An arginine stood out among the largely nonpolar residues near the end of the target, a LytTR family DNA-binding domain-containing protein from Clostridioides difficile. Its helix, a neighbouring strand and the chain's short tail formed the site for a 91-residue helical minibinder. Every structure and binding outcome here came from computation, and none was measured.

Target sequence: MTVQIGTNLCKINTKDILYFKSELRKLTVVTFDKTLEYYGKLNDMETVLPSNFIRTHQRYIVNLNHVDSITQTYAKVQNEKIPISRKKYQEVVGKFTRYMLES

Starting binder: SPEMEFRDSLMQFLINHLRKARAALEKLKGRKLSEEIKRAPAKTREDVERELRELLEAGKTMPGEEFERGIRALARSAAERYFKLVREALQ

Predicted complex (target, then binder):
């Protein structure tokens, strides 16, 4: 996937993405190696990302491939706790179990 | 809270059983399988996700002991469905 950062286009492999965070009118994409900011909306990202990405919260999309554990309030990705909103919990844990069962 | 910790621990129990079930499918790696057996894991994944979401919804008003029995039963039945697929494939 490709995002514009200032005058530059940056190509990002979705397999390397840990999560997206929304603040104001910007998205932060966090990968294993780097953190990038660009203008965008989480709703738009939801329509183009692979099915292993899930909206856990108003301000977060998480890559289930890199989730270590899930509680009722967060998904743990490396050393970070990514919030899961109460109304999203059942969908998130359901997809996490389904993803874990894929070969 | 203690209730949240209890439910989180039950979810971990389910996840651990599913990991074991997923691992059993590795025994079929590289084998020639019928198309029915190749498609069965996808159907099973769909069924397990649906059953879990239904149990979580019902669990909002369910006594803790009943919810525990439900989660443990789901974990066992899901794992057995995968073990059965493996046994049938290996004859």
């Amino acid at each position: 996937m490709t995002v514009q950062i200032g005058t530059n286009l940056c190509k990002i492999n979705t397999k390397d993405i840990l999560y997206f965070k929304s603040e104001l009118r910007k998205l932060t994409v966090v990968t294993f190696d780097k953190t990038l900011e660009y203008y965008g909306k989480l709703n738009d990202m939801e329509t183009v990302l692979p099915s292993n990405f899930i909206r856990t919260h108003q301000r977060y999309i998480v890559n289930l491939n890199h989730v270590d554990s899930i509680t009722q309030t967060y998904a743990k990705v490396q050393n970070e706790k990514i919030p899961i909103s109460r109304k999203k919990y059942q969908e998130v844990v359901g997809k996490f179990t389904r993803y874990m069962l894929e070969s | 809270s203690p209730e949240m910790e209890f439910r989180d621990s039950l979810m971990q129990f389910l996840i651990n059983h599913l990991r074991k079930a997923r691992a059993a499918l590795e025994k079929l790696k590289g084998r020639k399988l019928s198309e029915e057996i190749k498609r069965a894991p996808a159907k099973t994944r769909e069924d397990v996700e649906r059953e879990l979401r239904e149990l979580l919804e019902a669990g909002k008003t369910m006594p803790g002991e009943e919810f525990e029995r439900g989660i443990r039963a789901l974990a066992r039945s899901a794992a057995e469905r995968y073990f059965k697929l493996v046994r049938e494939a290996l004859q």

Each variant carried one mutation and was compared with the parent sequence, meaning the best design up to that point.

According to the prediction, the R53Y variant bound about as well as the parent sequence, which was kept. On binder helix 2, R53 had only grazed target Q90, E91 and G94. The tyrosine rested against Q90, but binder M4 lost its contacts with target Q72, so gains and losses may have cancelled.

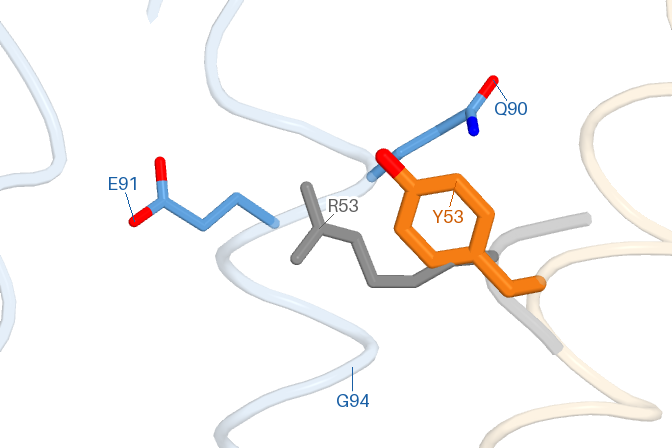
R53Y beside target Q90, E91 and G94, with the old side chain gray, the new one orange and target residues blue. Dashes in these pictures mark polar contacts in a single prediction; only those that persist from model to model count as bonds in the text.

D8T seemed strongly unfavorable to predicted binding. On binder helix 1, D8 had lain against target T71 and hydrogen-bonded to the backbone of Q72. With threonine, the binder could not be placed reliably, perhaps because a short, neutral side chain could not replace the carboxylate's hydrogen bond.

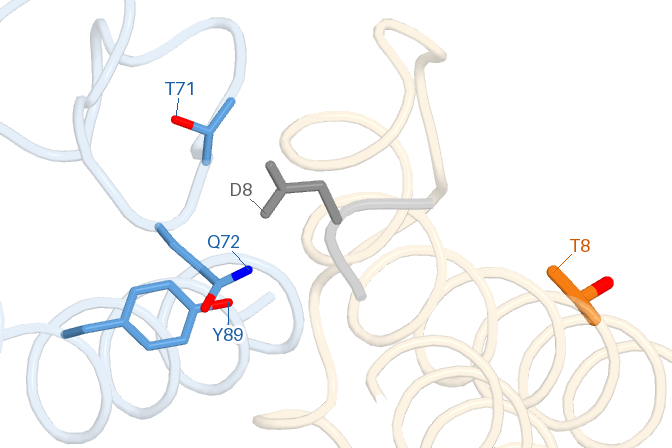
D8T, overlaid on the parent's pose, near target T71, Q72 and Y89.

In this model, K60Y appeared to leave the binder far worse at binding. K60, on helix 2, had merely brushed target Q90, yet the variant had no dependable binding position. So slight a contact did not explain the result.

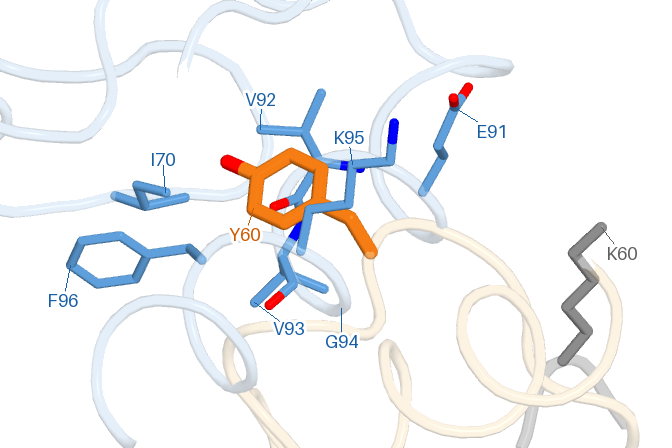
K60Y, overlaid on the parent's pose, with target I70 and E91 through F96.

With R22L in the binder, expected affinity fell sharply. R22 had reached from helix 1 to hydrogen-bond with the backbone of target E102. A leucine side chain cannot donate that bond, which may be why no convincing complex emerged.

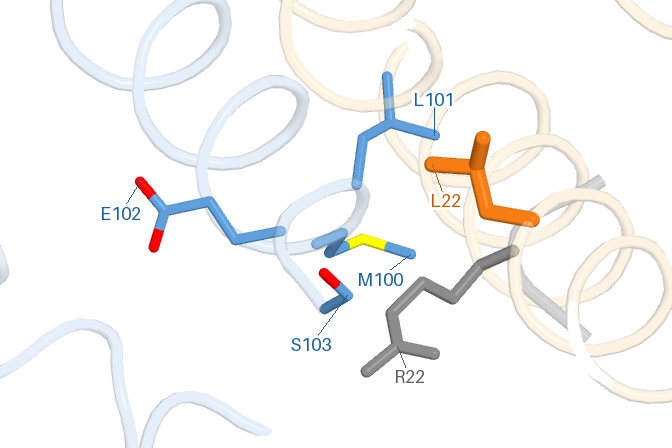
R22L, overlaid on the parent's pose, near target M100 through S103.

All told, the E46D variant was predicted to bind more strongly, and it became the parent sequence. Both acids formed a salt bridge from helix 2 to target R98. Elsewhere, binder R22 gained a hydrogen bond to the backbone of target Y99 and replaced binder I15 against target M100, while binder L25 met target L101. The shorter acid may have seated the binder more snugly around the end of the target helix.

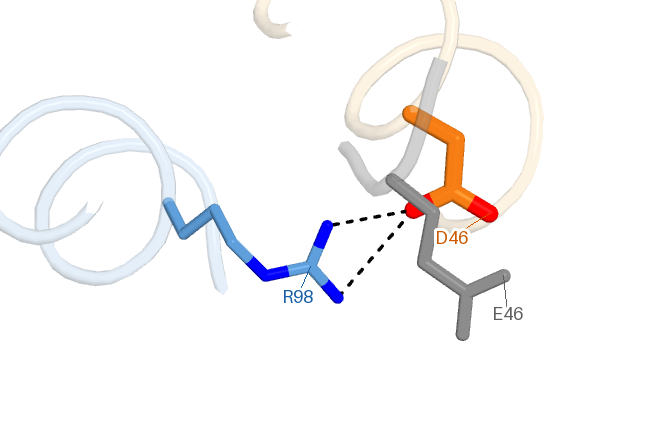
E46D beside target R98.

Variant P41L brought a large predicted affinity gain and was carried forward alongside E46D. The proline on helix 2 had made no lasting target contact, whereas leucine lay against the target's terminal S103. Binder R19 also gained a hydrogen bond to the backbone of target V67, though binder L52 left target T97. The added packing probably helped, and removing proline's constraint on the helix may have too.

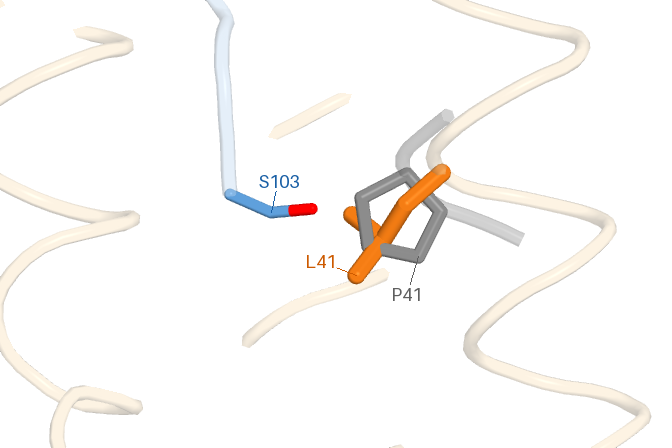
P41L beside target S103.

The prediction had the L25A variant binding far worse than the new parent sequence. L25, on helix 1, had covered target L101, while alanine only skimmed S103. A methyl group was probably too small to shield that leucine, and new contacts elsewhere did not compensate.

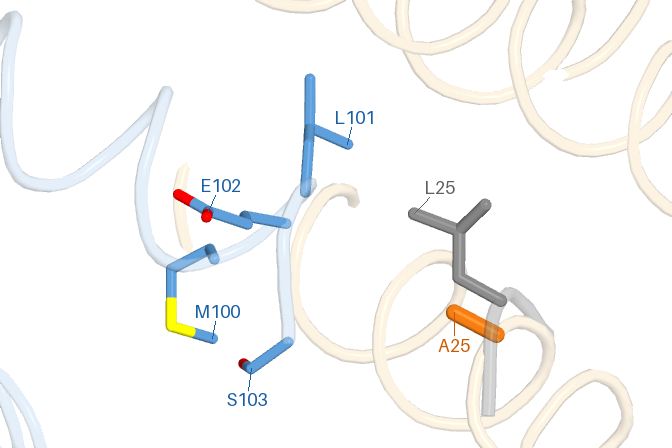
L25A near target M100 through S103.

Placed in the parent sequence, D8Y seemed highly unfavorable to modelled binding. Aspartate's packing on target T71 and its bond to the Q72 backbone disappeared, and tyrosine found no stable partner. Together with D8T, this suggested that the strand and adjoining loop favored a compact carboxylate over a hydroxyl on either a small or a large side chain.

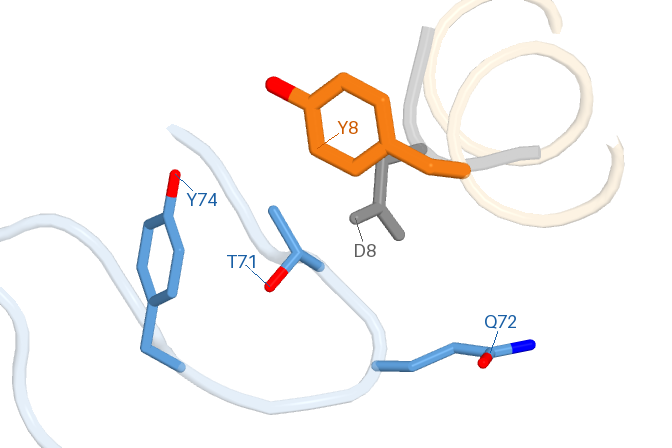
D8Y near target T71, Q72 and Y74.

M11V appeared to make the binder worse at binding in this model. M11 had extended from helix 1 onto target V93, but valine made only glancing contact with Y89. Although still hydrophobic, the shorter, branched residue apparently lacked the reach.

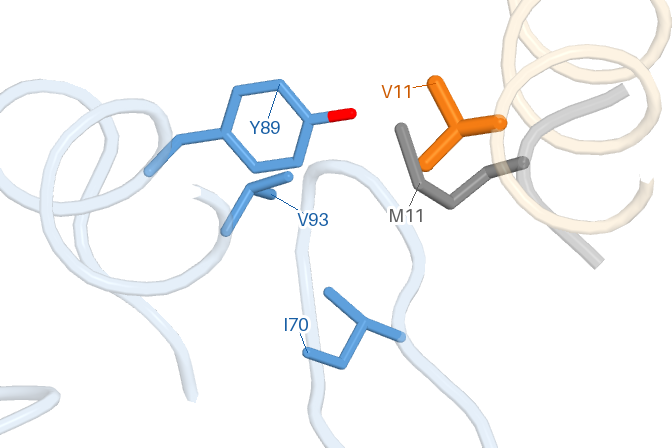
M11V near target I70, Y89 and V93.

When the binder carried E49K, its predicted affinity dropped steeply. E49, on helix 2, had both packed and formed a salt bridge with target R98. Lysine lay against target G94 and put a positive charge near the arginine, presumably turning attraction into repulsion.

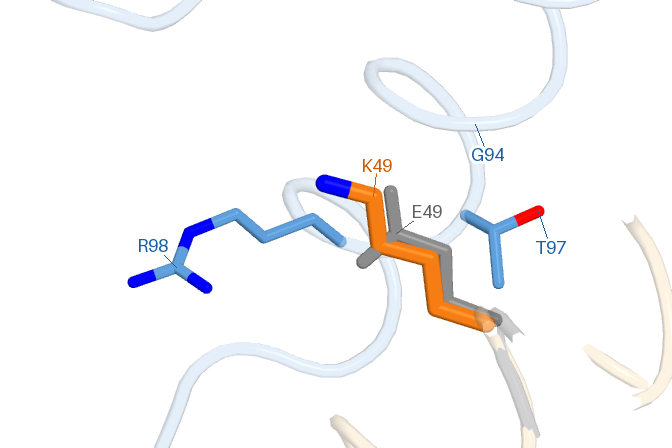
E49K near target G94, T97 and R98.

Overall, the V48H variant was computed to bind more weakly. V48, on helix 2, had sat against target L101, whereas histidine contacted T97 instead. Binder I15 and R19 also lost contacts around the target strand. The larger, more polar ring probably fitted poorly among the nonpolar residues surrounding target L101.

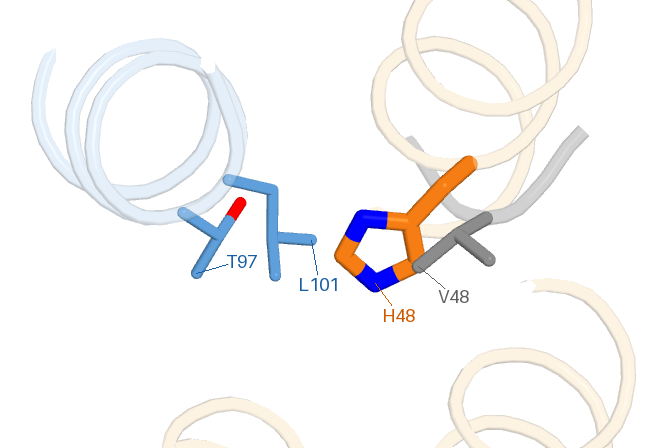
V48H near target T97 and L101.

Variant L14F gave a predicted affinity gain, making L14F+P41L+E46D the parent sequence. L14, on helix 1, had no persistent target contact, and phenylalanine only just reached target T97. Binder R22 moved its hydrogen bond from the backbone of target Y99 to that of E102, and binder R45 gained a salt bridge with E102. The ring's own contact hardly explained the benefit, which may have come indirectly through a better fit at the target's tail.

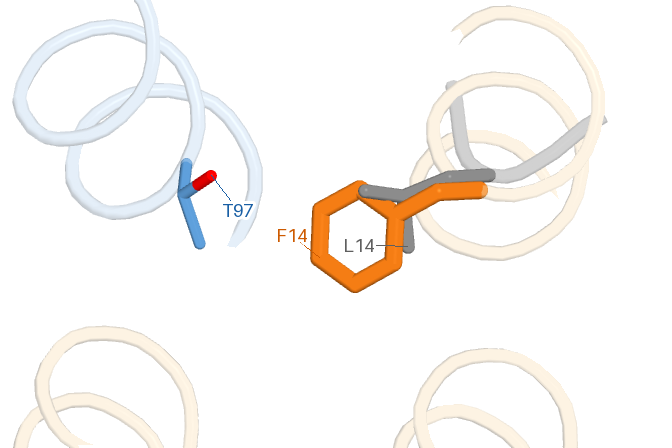
L14F beside target T97.

By the prediction, the L25K variant bound worse than this parent sequence. Lysine exchanged leucine's packing on target L101 for hydrogen bonds to the L101 and E102 backbone, while binder R22 lost its own bond to E102. Read with L25A, this suggested that nonpolar bulk mattered more here than extra polar contacts.

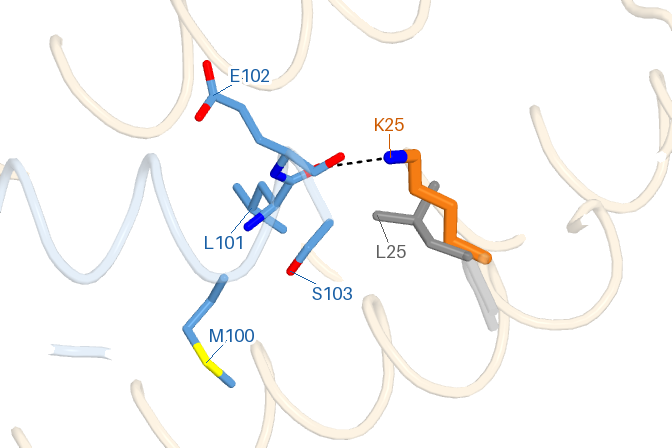
L25K near target M100 through S103.

R22D looked very unfavorable to computed binding. Arginine had lain along target M100 and bonded to the E102 backbone. Aspartate did neither and instead touched target L101, which lost its contact with binder L25. As with R22L, the likely problem was the absence of a long hydrogen-bond donor, perhaps compounded by a negative charge near the target's acidic tail.

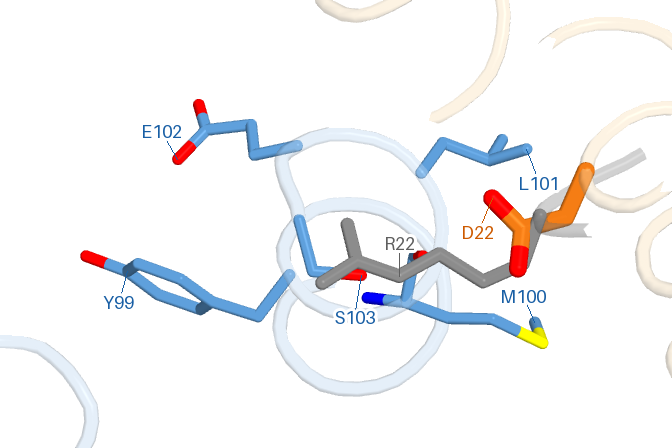
R22D near target Y99 through S103.

In the model, Y82L appeared to weaken binding. Both residues reached target L101 from binder helix 3, but with leucine, binder I15 lost target I70 and binder L18 lost target F96 and T97. Other contacts formed without making up the difference. The aromatic ring may have helped hold helix 1 in position.

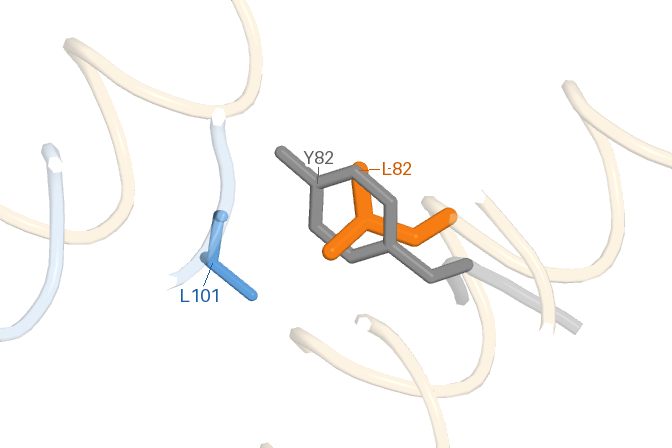
Y82L beside target L101.

With M11W in place, expected affinity fell a long way. Tryptophan kept methionine's contact with target V93, but binder M4 no longer touched target Q72, and binder D8 lost both its hydrogen bonds to that residue. Where valine had seemed too short, the bulky indole may have pushed the start of helix 1 away.

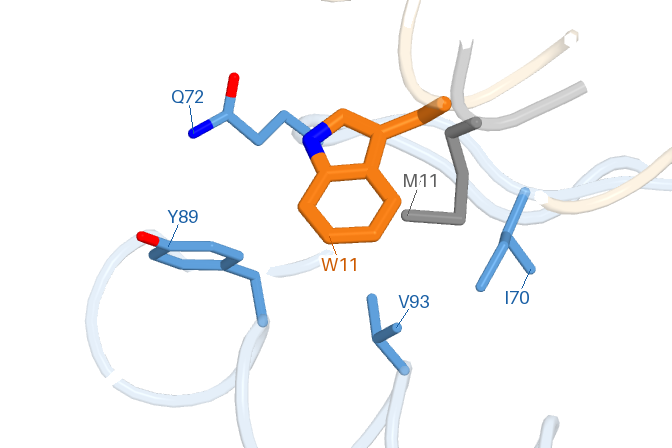
M11W near target I70, Q72, Y89 and V93.

On balance, the M4T variant was predicted to bind much as before, and it was not retained. M4, near the start of helix 1, had rested on target Q72, which threonine scarcely reached. No other contacts changed, suggesting that this peripheral packing contributed little.

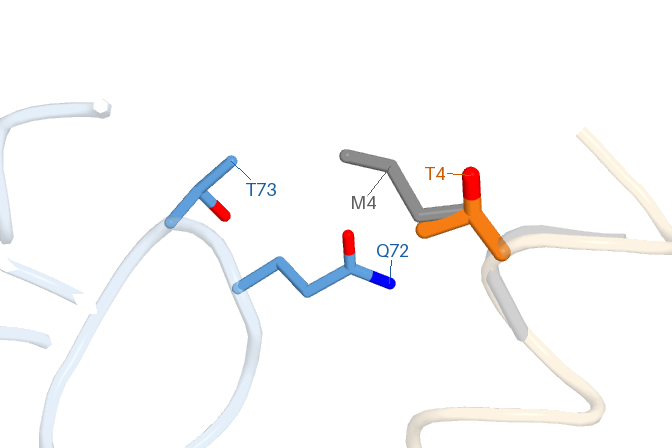
M4T near target Q72 and T73.

Variant L18E produced a large predicted affinity loss. L18, on helix 1, had nestled among target F96, T97, M100 and L101, and glutamate left the binder without a credible placement. Burying a charge in this mostly hydrophobic patch was probably too costly.

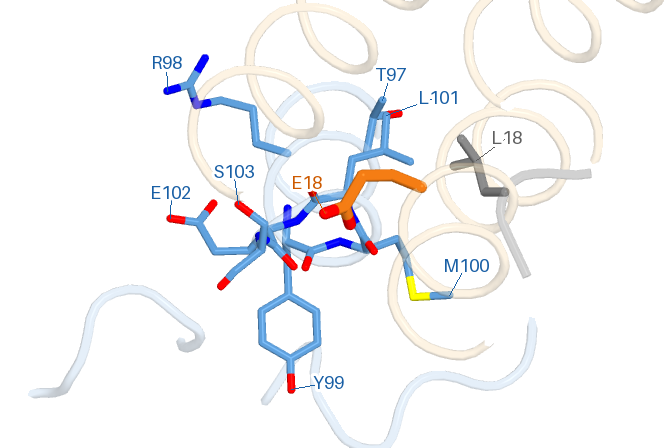
L18E, overlaid on the parent's pose, near target T97 through S103.

The best design was L14F+P41L+E46D, which had a confidently modelled interface and was predicted to bind far better than the start.

Final binder: SPEMEFRDSLMQFFINHLRKARAALEKLKGRKLSEEIKRALAKTRDDVERELRELLEAGKTMPGEEFERGIRALARSAAERYFKLVREALQ

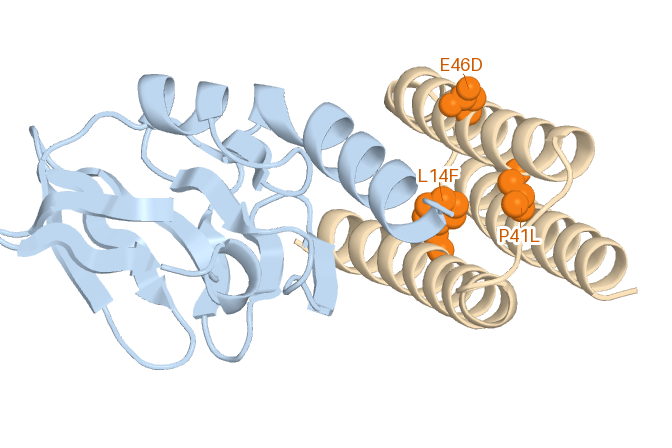
The whole final complex, with the target pale blue, the binder pale orange and the side chains of L14F+P41L+E46D as orange spheres.

The predictions favored a binder that covered the target helix with well-fitted nonpolar side chains. Binder L18 sat at the centre, with L25, V48 and Y82 joining it around target L101. Binder I15 spanned target I70 and F96, though it was never varied. At binder position 11, flexible methionine suited target V93 better than a shorter or bulkier residue. Leucine at 41 and phenylalanine at 14 were preferred, although neither position had begun with a lasting target contact.

Around that core, the predictions favored acids at binder positions 46 and 49 facing target R98, with aspartate preferred at 46. They also favored two hydrogen bonds to the target backbone, from binder D8 to Q72 and from binder R22 to E102. Binder positions 4 and 53 each tolerated the one mutation tried. The changes to avoid were charged or polar residues in the nonpolar cluster, smaller side chains at 25 or 82, a positive charge at 49, replacement of D8 or R22 and, for reasons the contacts left unclear, tyrosine at 60.